User: The target is a peptidylprolyl isomerase from Betaproteobacteria.

Target sequence: MKIDDDALVSIDVSMSDAQDNLLEKTDAPLTYLHGHGDIFSRIEEELRGKEAGAQVRVQLEPEEAFGDYDPELITLVAVDDLGEGVAVGMKVDGASVGASEGVHTVTDIAEGMAVLDGNHPLAGSALRFEVTVIEVRAATDEEIEAADAVALPDFVRVVEPISRTLH

Starting nanobody, numbered sequentially: EVQLVESGGGLVQPGGSLRLSCTTSTSISRFRSMGWYRQAPGKQRELVASIGRRGGTTYADSMKGRFTISRDNARNTVFLEMNNLTTEDTAVYYCNALRKIDPFEYIRYWGQGTQVTVSS

Co-folded model of the target and the binder:
């Protein structure tokens, strides 16, 4: 069966930087619903029309992946606005503290101020993907409808940012 | 700012019913899914039900047939209908929402929780 919209596609994926350093790799095949934005659109295009056993190599430029690095996503906020227990590495909902919408990471704390970085850690990076198609089948209408309610795979990062608590 | 506000908790007798509501400060169509978790005293937080953007649902096995999750996009609200309650359903119930950032990263938001107590 060839990959087209509403196919359930199982893939093995590895992601490397532009120097071929491995960043992430699937431990077990990832299953996604084709044509619904579950994976990067450039990878969907490269997989369209492929069958089980196909191997694809693609490089994504930053704008095709996690975006260009944006220095305007760096914000200073008072540590008091972030609540108790603030530490470097914490994830914060930027909108809750007057920064841009999206996850921000605390990258530094000094003199009562925290530096928030709203960039994805891989922003500005070109990324190389190696994808092997393991299985392709048509999704049922019930599977298409339920696709957004099922649990995410373990390799997908789920961040629980701290929201500001008013005192 | 994404805020989730639960309501509808309270005290109910065994065999009774409750309807929980979770209202969001933003359009719920922006979330991949919304759902309910619960945490009883001394226990880990566990999934109760989840509903996706397209309306498909998932339930923990122990809740099937007794609990129903639904959504109202116009009111930015997700509901949990709980029927035939027992004392083992006593817990704090948390609304959650899952927002896609990119194919490999999601944000999970939590509400403050609402207490459900099943006692005669």
């Amino acid at each position: 069966m060839k990959i087209d919209d509403d196919a359930l596609v199982s893939i093995d994926v590895s992601m490397s930087d532009a120097q071929d350093n491995l960043l992430e790799k699937t431990d077990a095949p990832l299953t996604y619903l084709h044509g619904h934005g579950d994976i990067f659109s450039r990878i969907e295009e490269e997989l369209r029309g492929k069958e089980a056993g196909a191997q694809v190599r693609v490089q994504l430029e930053p704008e095709e992946a996690f975006g260009d690095y944006d220095p305007e996503l760096i914000t200073l906020v008072a540590v008091d606005d972030l609540g108790e227990g603030v530490a470097v590495g914490m994830k914060v909902d930027g909108a809750s503290v007057g920064a841009s919408e999206g996850v921000h990471t605390v990258t530094d704390i000094a003199e009562g101020m925290a530096v928030l970085d709203g960039n994805h850690p891989l922003a500005g990076s070109a990324l190389r993907f190696e994808v092997t198609v393991i299985e392709v089948r048509a999704a049922t209408d019930e599977e298409i409808e339920a696709a957004d309610a099922v649990a995410l795979p373990d390799f997908v990062r789920v961040v629980e940012p701290i929201s500001r608590t008013l005192h | 700012e994404v805020q989730l506000v639960e309501s509808g908790g309270g005290l109910v007798q065994p065999g009774g019913s409750l309807r929980l509501s979770c209202t969001t400060s933003t359009s719920i169509s922006r979330f991949r899914s919304m759902g309910w978790y619960r945490q009883a005293p001394g226990k880990q937080r566990e999934l109760v039900a989840s509903i996706g953007r397209r309306g498909g649902t998932t339930y923990a096995d122990s809740m099937k047939g007794r609990f129903t999750i639904s959504r109202d996009n116009a009111r930015n609200t997700v509901f949990l209908e709980m029927n035939n309650l027992t004392t083992e359903d006593t817990a704090v119930y948390y609304c959650n929402a899952l927002r896609k950032i990119d194919p490999f990263e999601y944000i999970r938001y939590w509400g403050q929780g609402t207490q459900v107590t099943v006692s005669s």

All structures and binding effects here come from computed predictions, not laboratory measurements.

The first round is Y106→F in the binder's CDR3. Y106 rests against target L152 and V156 and forms backbone hydrogen bonds with R157 and V159. Is the change likely to strengthen binding?

Advisor: No, it probably weakens it. Phenylalanine keeps those contacts, though binder E1 loses target S96 and binder P103 loses target D38. The hydroxyl may matter, but the contacts don't show why.

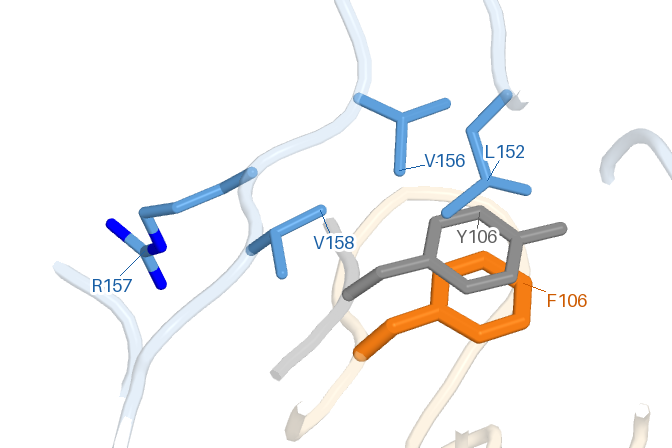
Y106→F beside target L152, V156 and R157, with the old side chain gray, the new one orange and target residues blue. The close-ups each come from a single predicted structure, whose polar contacts are dashed; the text follows the consensus of the predictions, so the two can differ.

User: In CDR2, binder T58 lies against target A149. What would you expect from T58→R?

Advisor: Expect weaker binding. Arginine still meets A149 and binder R54 gains a salt bridge to target D148, but CDR3 loses packing against target D38, F129 and E160. A long, charged side chain may suit this small nonpolar spot poorly.

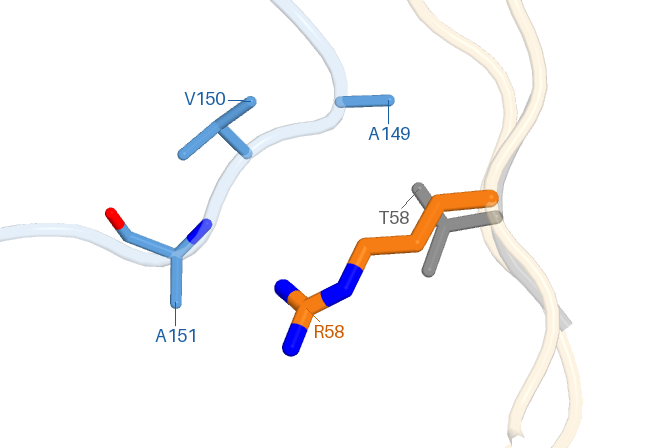
T58→R with target A149, V150 and A151.

User: Back at binder Y106, on target L152 and V156, how does Y106→L affect the thermodynamic favorability of binding?

Advisor: It is predicted to fall sharply. No reliable bound arrangement emerges, suggesting that hydrophobicity alone is not enough here.

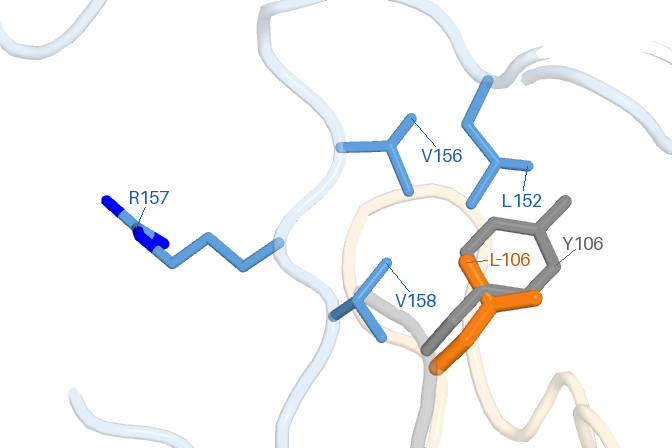
Y106→L with target L152, V156 and R157.

User: Does T58→V, at the binder's contact with target A149, weaken or strengthen the association?

Advisor: It strengthens it in the prediction, and V58 enters the working design. Valine touches both A149 and V150, and binder R54 gains a hydrogen bond to the target's I144 backbone. Replacing a hydroxyl with a methyl preserves the branched shape and probably suits these nonpolar neighbors better.

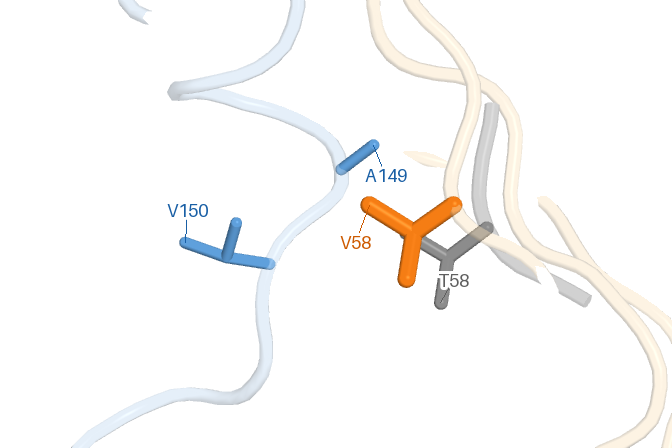
T58→V with target A149 and V150.

User: Binder G52, in CDR2, only grazes target D148 and A149. Would you keep G52→L or drop it?

Advisor: Drop it; predicted binding suffers badly, and the complex cannot be placed with confidence. There may be no room for leucine against the target helix, or the loop may need glycine's flexibility.

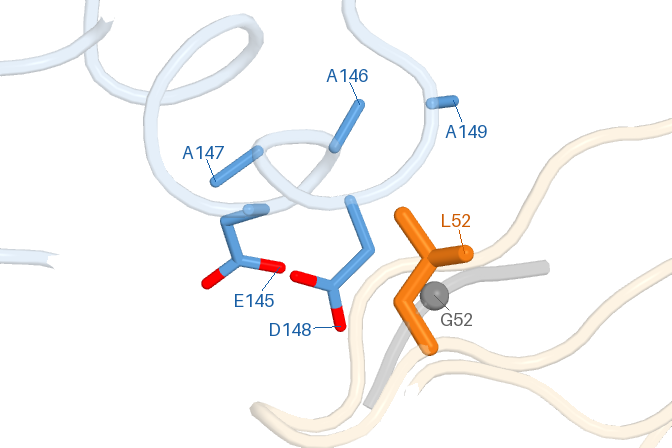
G52→L beside target residues E145 to A149.

User: Binder S33, in CDR1, also brushes target D148 and A149. True or false: S33→R would outperform the working design.

Advisor: False, it is expected to do far worse, with no convincing docked structure. Arginine could in principle pair with D148, but its bulk probably cannot fit.

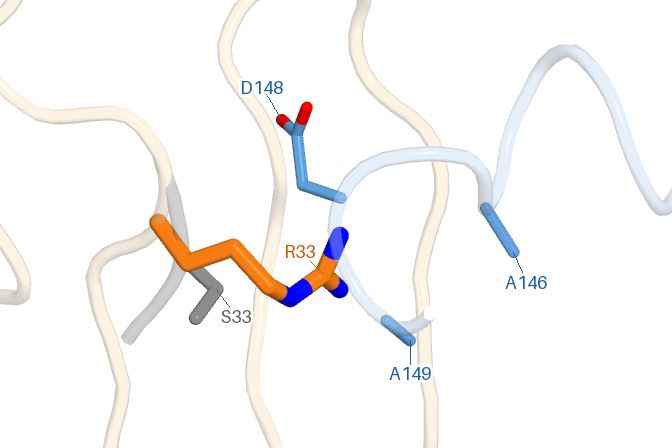
S33→R with target A146, D148 and A149.

User: Is Y106→T likely to strengthen binding, given the binder tyrosine's contacts with target L152 and V156?

Advisor: No, it probably weakens it. Threonine retains L152 and the backbone bonds but loses V156, presumably because it is too short. Other contacts shift both ways: binder K100 gains a salt bridge to target D38, while binder F104 loses target F129.

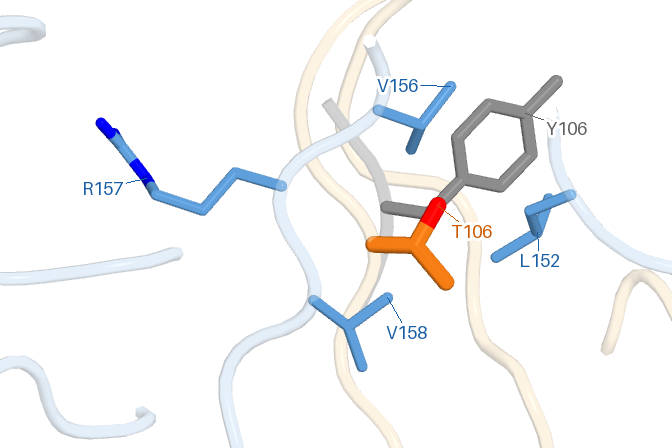
Y106→T with target L152, V156 and R157.

User: What would you expect if Y106→W put tryptophan against that same target pair, L152 and V156?

Advisor: Expect much weaker binding. The prediction finds no dependable way to seat the binder, perhaps because the double ring is too wide.

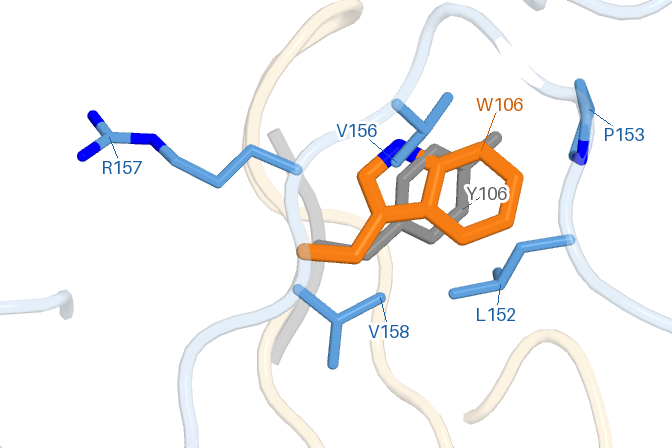
Y106→W with target L152, P153 and V156.

User: With V58 now present, how does Y106→L, again at target L152 and V156, affect the favorability of binding?

Advisor: Computed favorability drops steeply again, with no trustworthy complex. Tyrosine's particular shape and hydroxyl seem to matter, though the contacts don't explain why leucine fares worse than the smaller threonine.

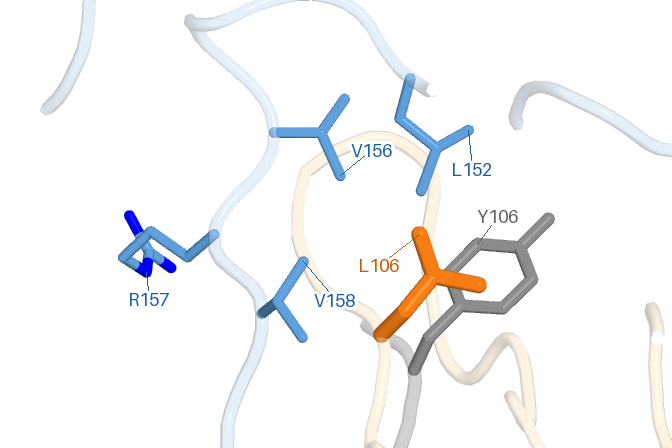
Y106→L with target L152, V156 and V158.

User: Binder F104, in CDR3, sits among target F40, F129 and F155, and its backbone bonds to R157. Does F104→L weaken or strengthen the association?

Advisor: It is predicted to strengthen it, so L104 joins the working design. Leucine keeps F40, F155 and the backbone bond but loses F129. Elsewhere, binder I107 reaches target G102 and binder R108 forms a salt bridge with target E160, while binder R54 loses its bond to I144. A smaller, flexible hydrophobic group may let the loop settle better into this aromatic pocket.

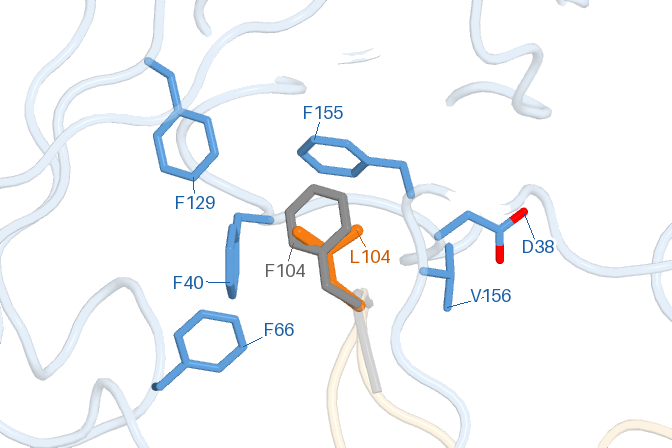
F104→L among target F40, F66, F129 and F155.

User: Binder Y109, in CDR3, makes only glancing contact with target D93. Keep Y109→V or drop it?

Advisor: Drop it; modelled binding suffers greatly. Valine has no lasting contact with the target, and binder R54 loses its packing on target E145, although CDR3 gains contacts with target V103, R157 and V159. That hardly explains so large a loss; tyrosine may support the loop's shape.

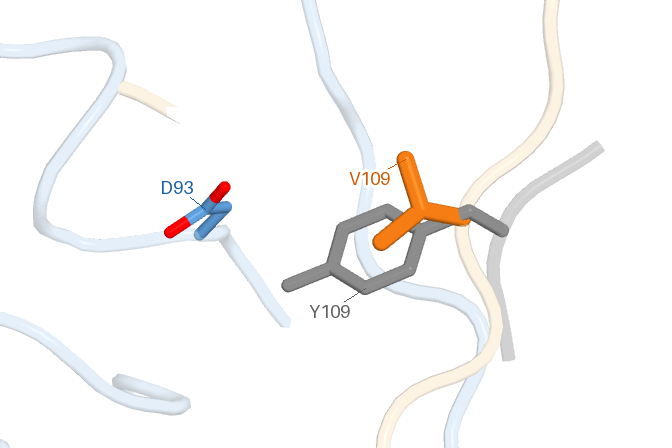
Y109→V near target D93.

User: Binder I107, in CDR3, nestles against target G102, V103 and P161. True or false: I107→V would beat the working design.

Advisor: False, it is predicted to underperform. Valine holds V103 and P161 but loses G102, so isoleucine's extra carbon probably helps fill this patch.

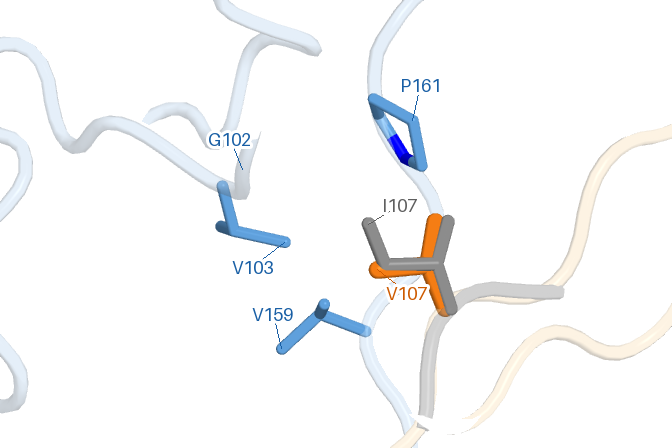
I107→V with target G102, V103 and P161.

User: Binder V58 touches target A149 and V150. Is V58→P likely to strengthen binding?

Advisor: No, it probably weakens it, even though proline keeps both contacts and adds target A146. Proline restricts the backbone and lacks an amide hydrogen, which may disturb the binder's local structure.

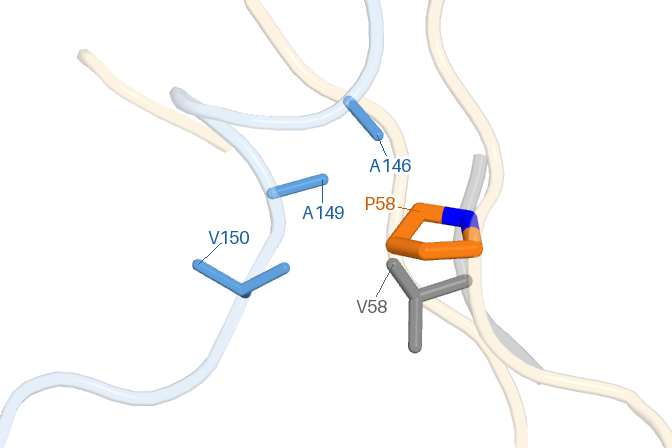
V58→P with target A146, A149 and V150.

User: Binder T57, in CDR2, just skims target A146 and A149. What would you expect from T57→S?

Advisor: Expect roughly unchanged binding. Serine skims the same residues, suggesting the methyl contributes little. The working design keeps T57.

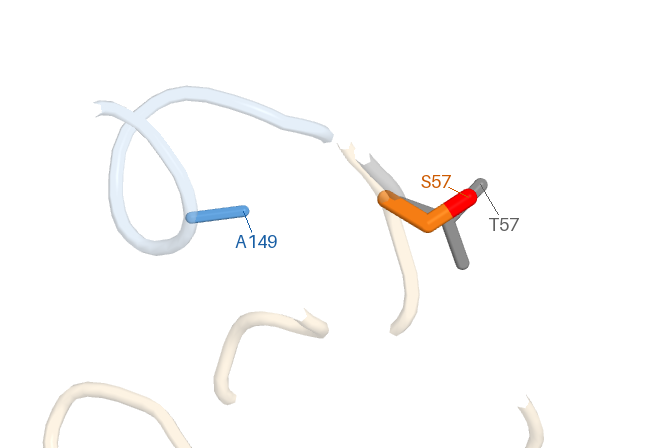
T57→S near target A149.

User: In CDR1, binder R32 hydrogen-bonds to the backbone of target A147, D148 and V150 and leans on D148 and L152. How does R32→Y affect the favorability of binding?

Advisor: It goes down heavily in the prediction, leaving no credible bound structure. Arginine can donate hydrogen bonds to several backbone carbonyls at this helix end, which tyrosine's lone hydroxyl probably cannot match.

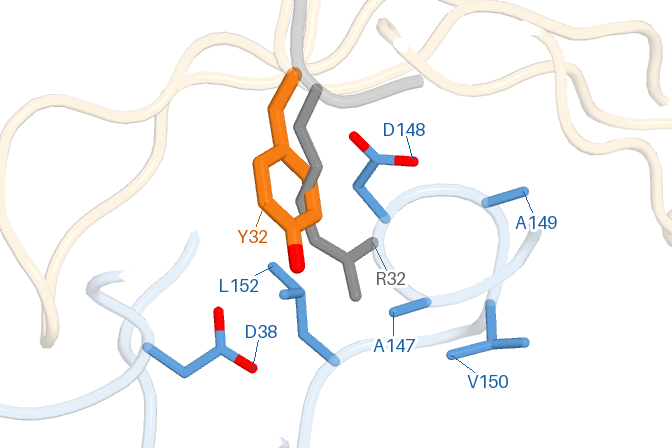
R32→Y with target A147, D148, V150 and L152.

User: Binder D102, in CDR3, has only faint contact with target F66 in the working design. Does D102→T weaken or strengthen the association?

Advisor: It strengthens it, by prediction, and T102 is carried forward. Threonine presses against target F40 and F66, and binder L104 picks up target F129, though binder I107 loses target G102. Trading a negative charge for a neutral, methyl-bearing side chain plausibly suits the pocket's aromatic rim.

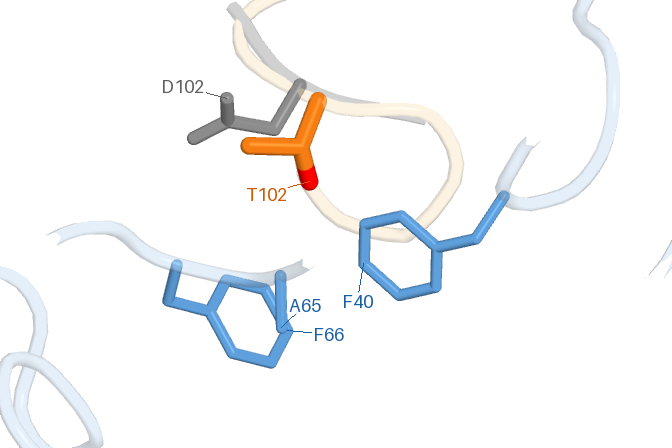
D102→T with target F40, A65 and F66.

User: Which design is best overall?

Advisor: The one combining T58→V, F104→L and D102→T, which is predicted to bind far better than the start, with a confidently modelled interface.

Final sequence: EVQLVESGGGLVQPGGSLRLSCTTSTSISRFRSMGWYRQAPGKQRELVASIGRRGGTVYADSMKGRFTISRDNARNTVFLEMNNLTTEDTAVYYCNALRKITPLEYIRYWGQGTQVTVSS

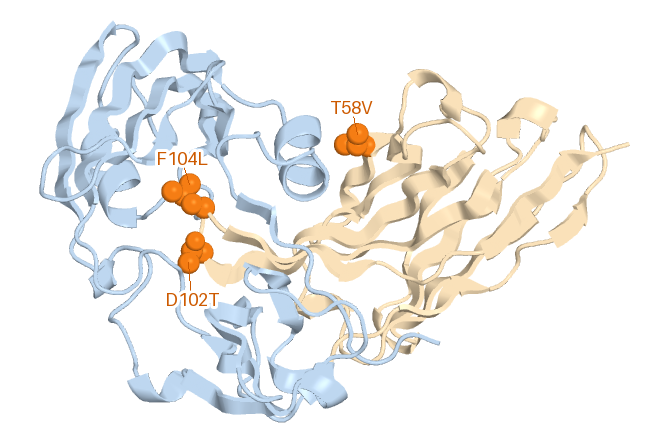
The final complex, with the target pale blue, the binder pale orange and side chains that differ from the start as orange spheres.

User: What does this target want from a binder?

Advisor: The predictions favor a CDR3 that pairs its backbone with target R157 and V159 while placing leucine at binder position 104 in the pocket of target F40, F66, F129 and F155, with threonine at 102 on its rim. They prefer binder Y106 against target L152 and V156, and I107 against target V103 and P161. Binder R30, R99, E105 and R108 add salt bridges, though none was changed to test its value.

Around the target helix ending at A149, they favor binder R32 for backbone hydrogen bonds and a compact, nonpolar V58, while position 57 tolerates serine. They argue against bulky residues at binder 33 and 52, arginine or proline at 58, shortening I107, and replacing R32, Y106 or Y109, even though Y109 scarcely meets the target.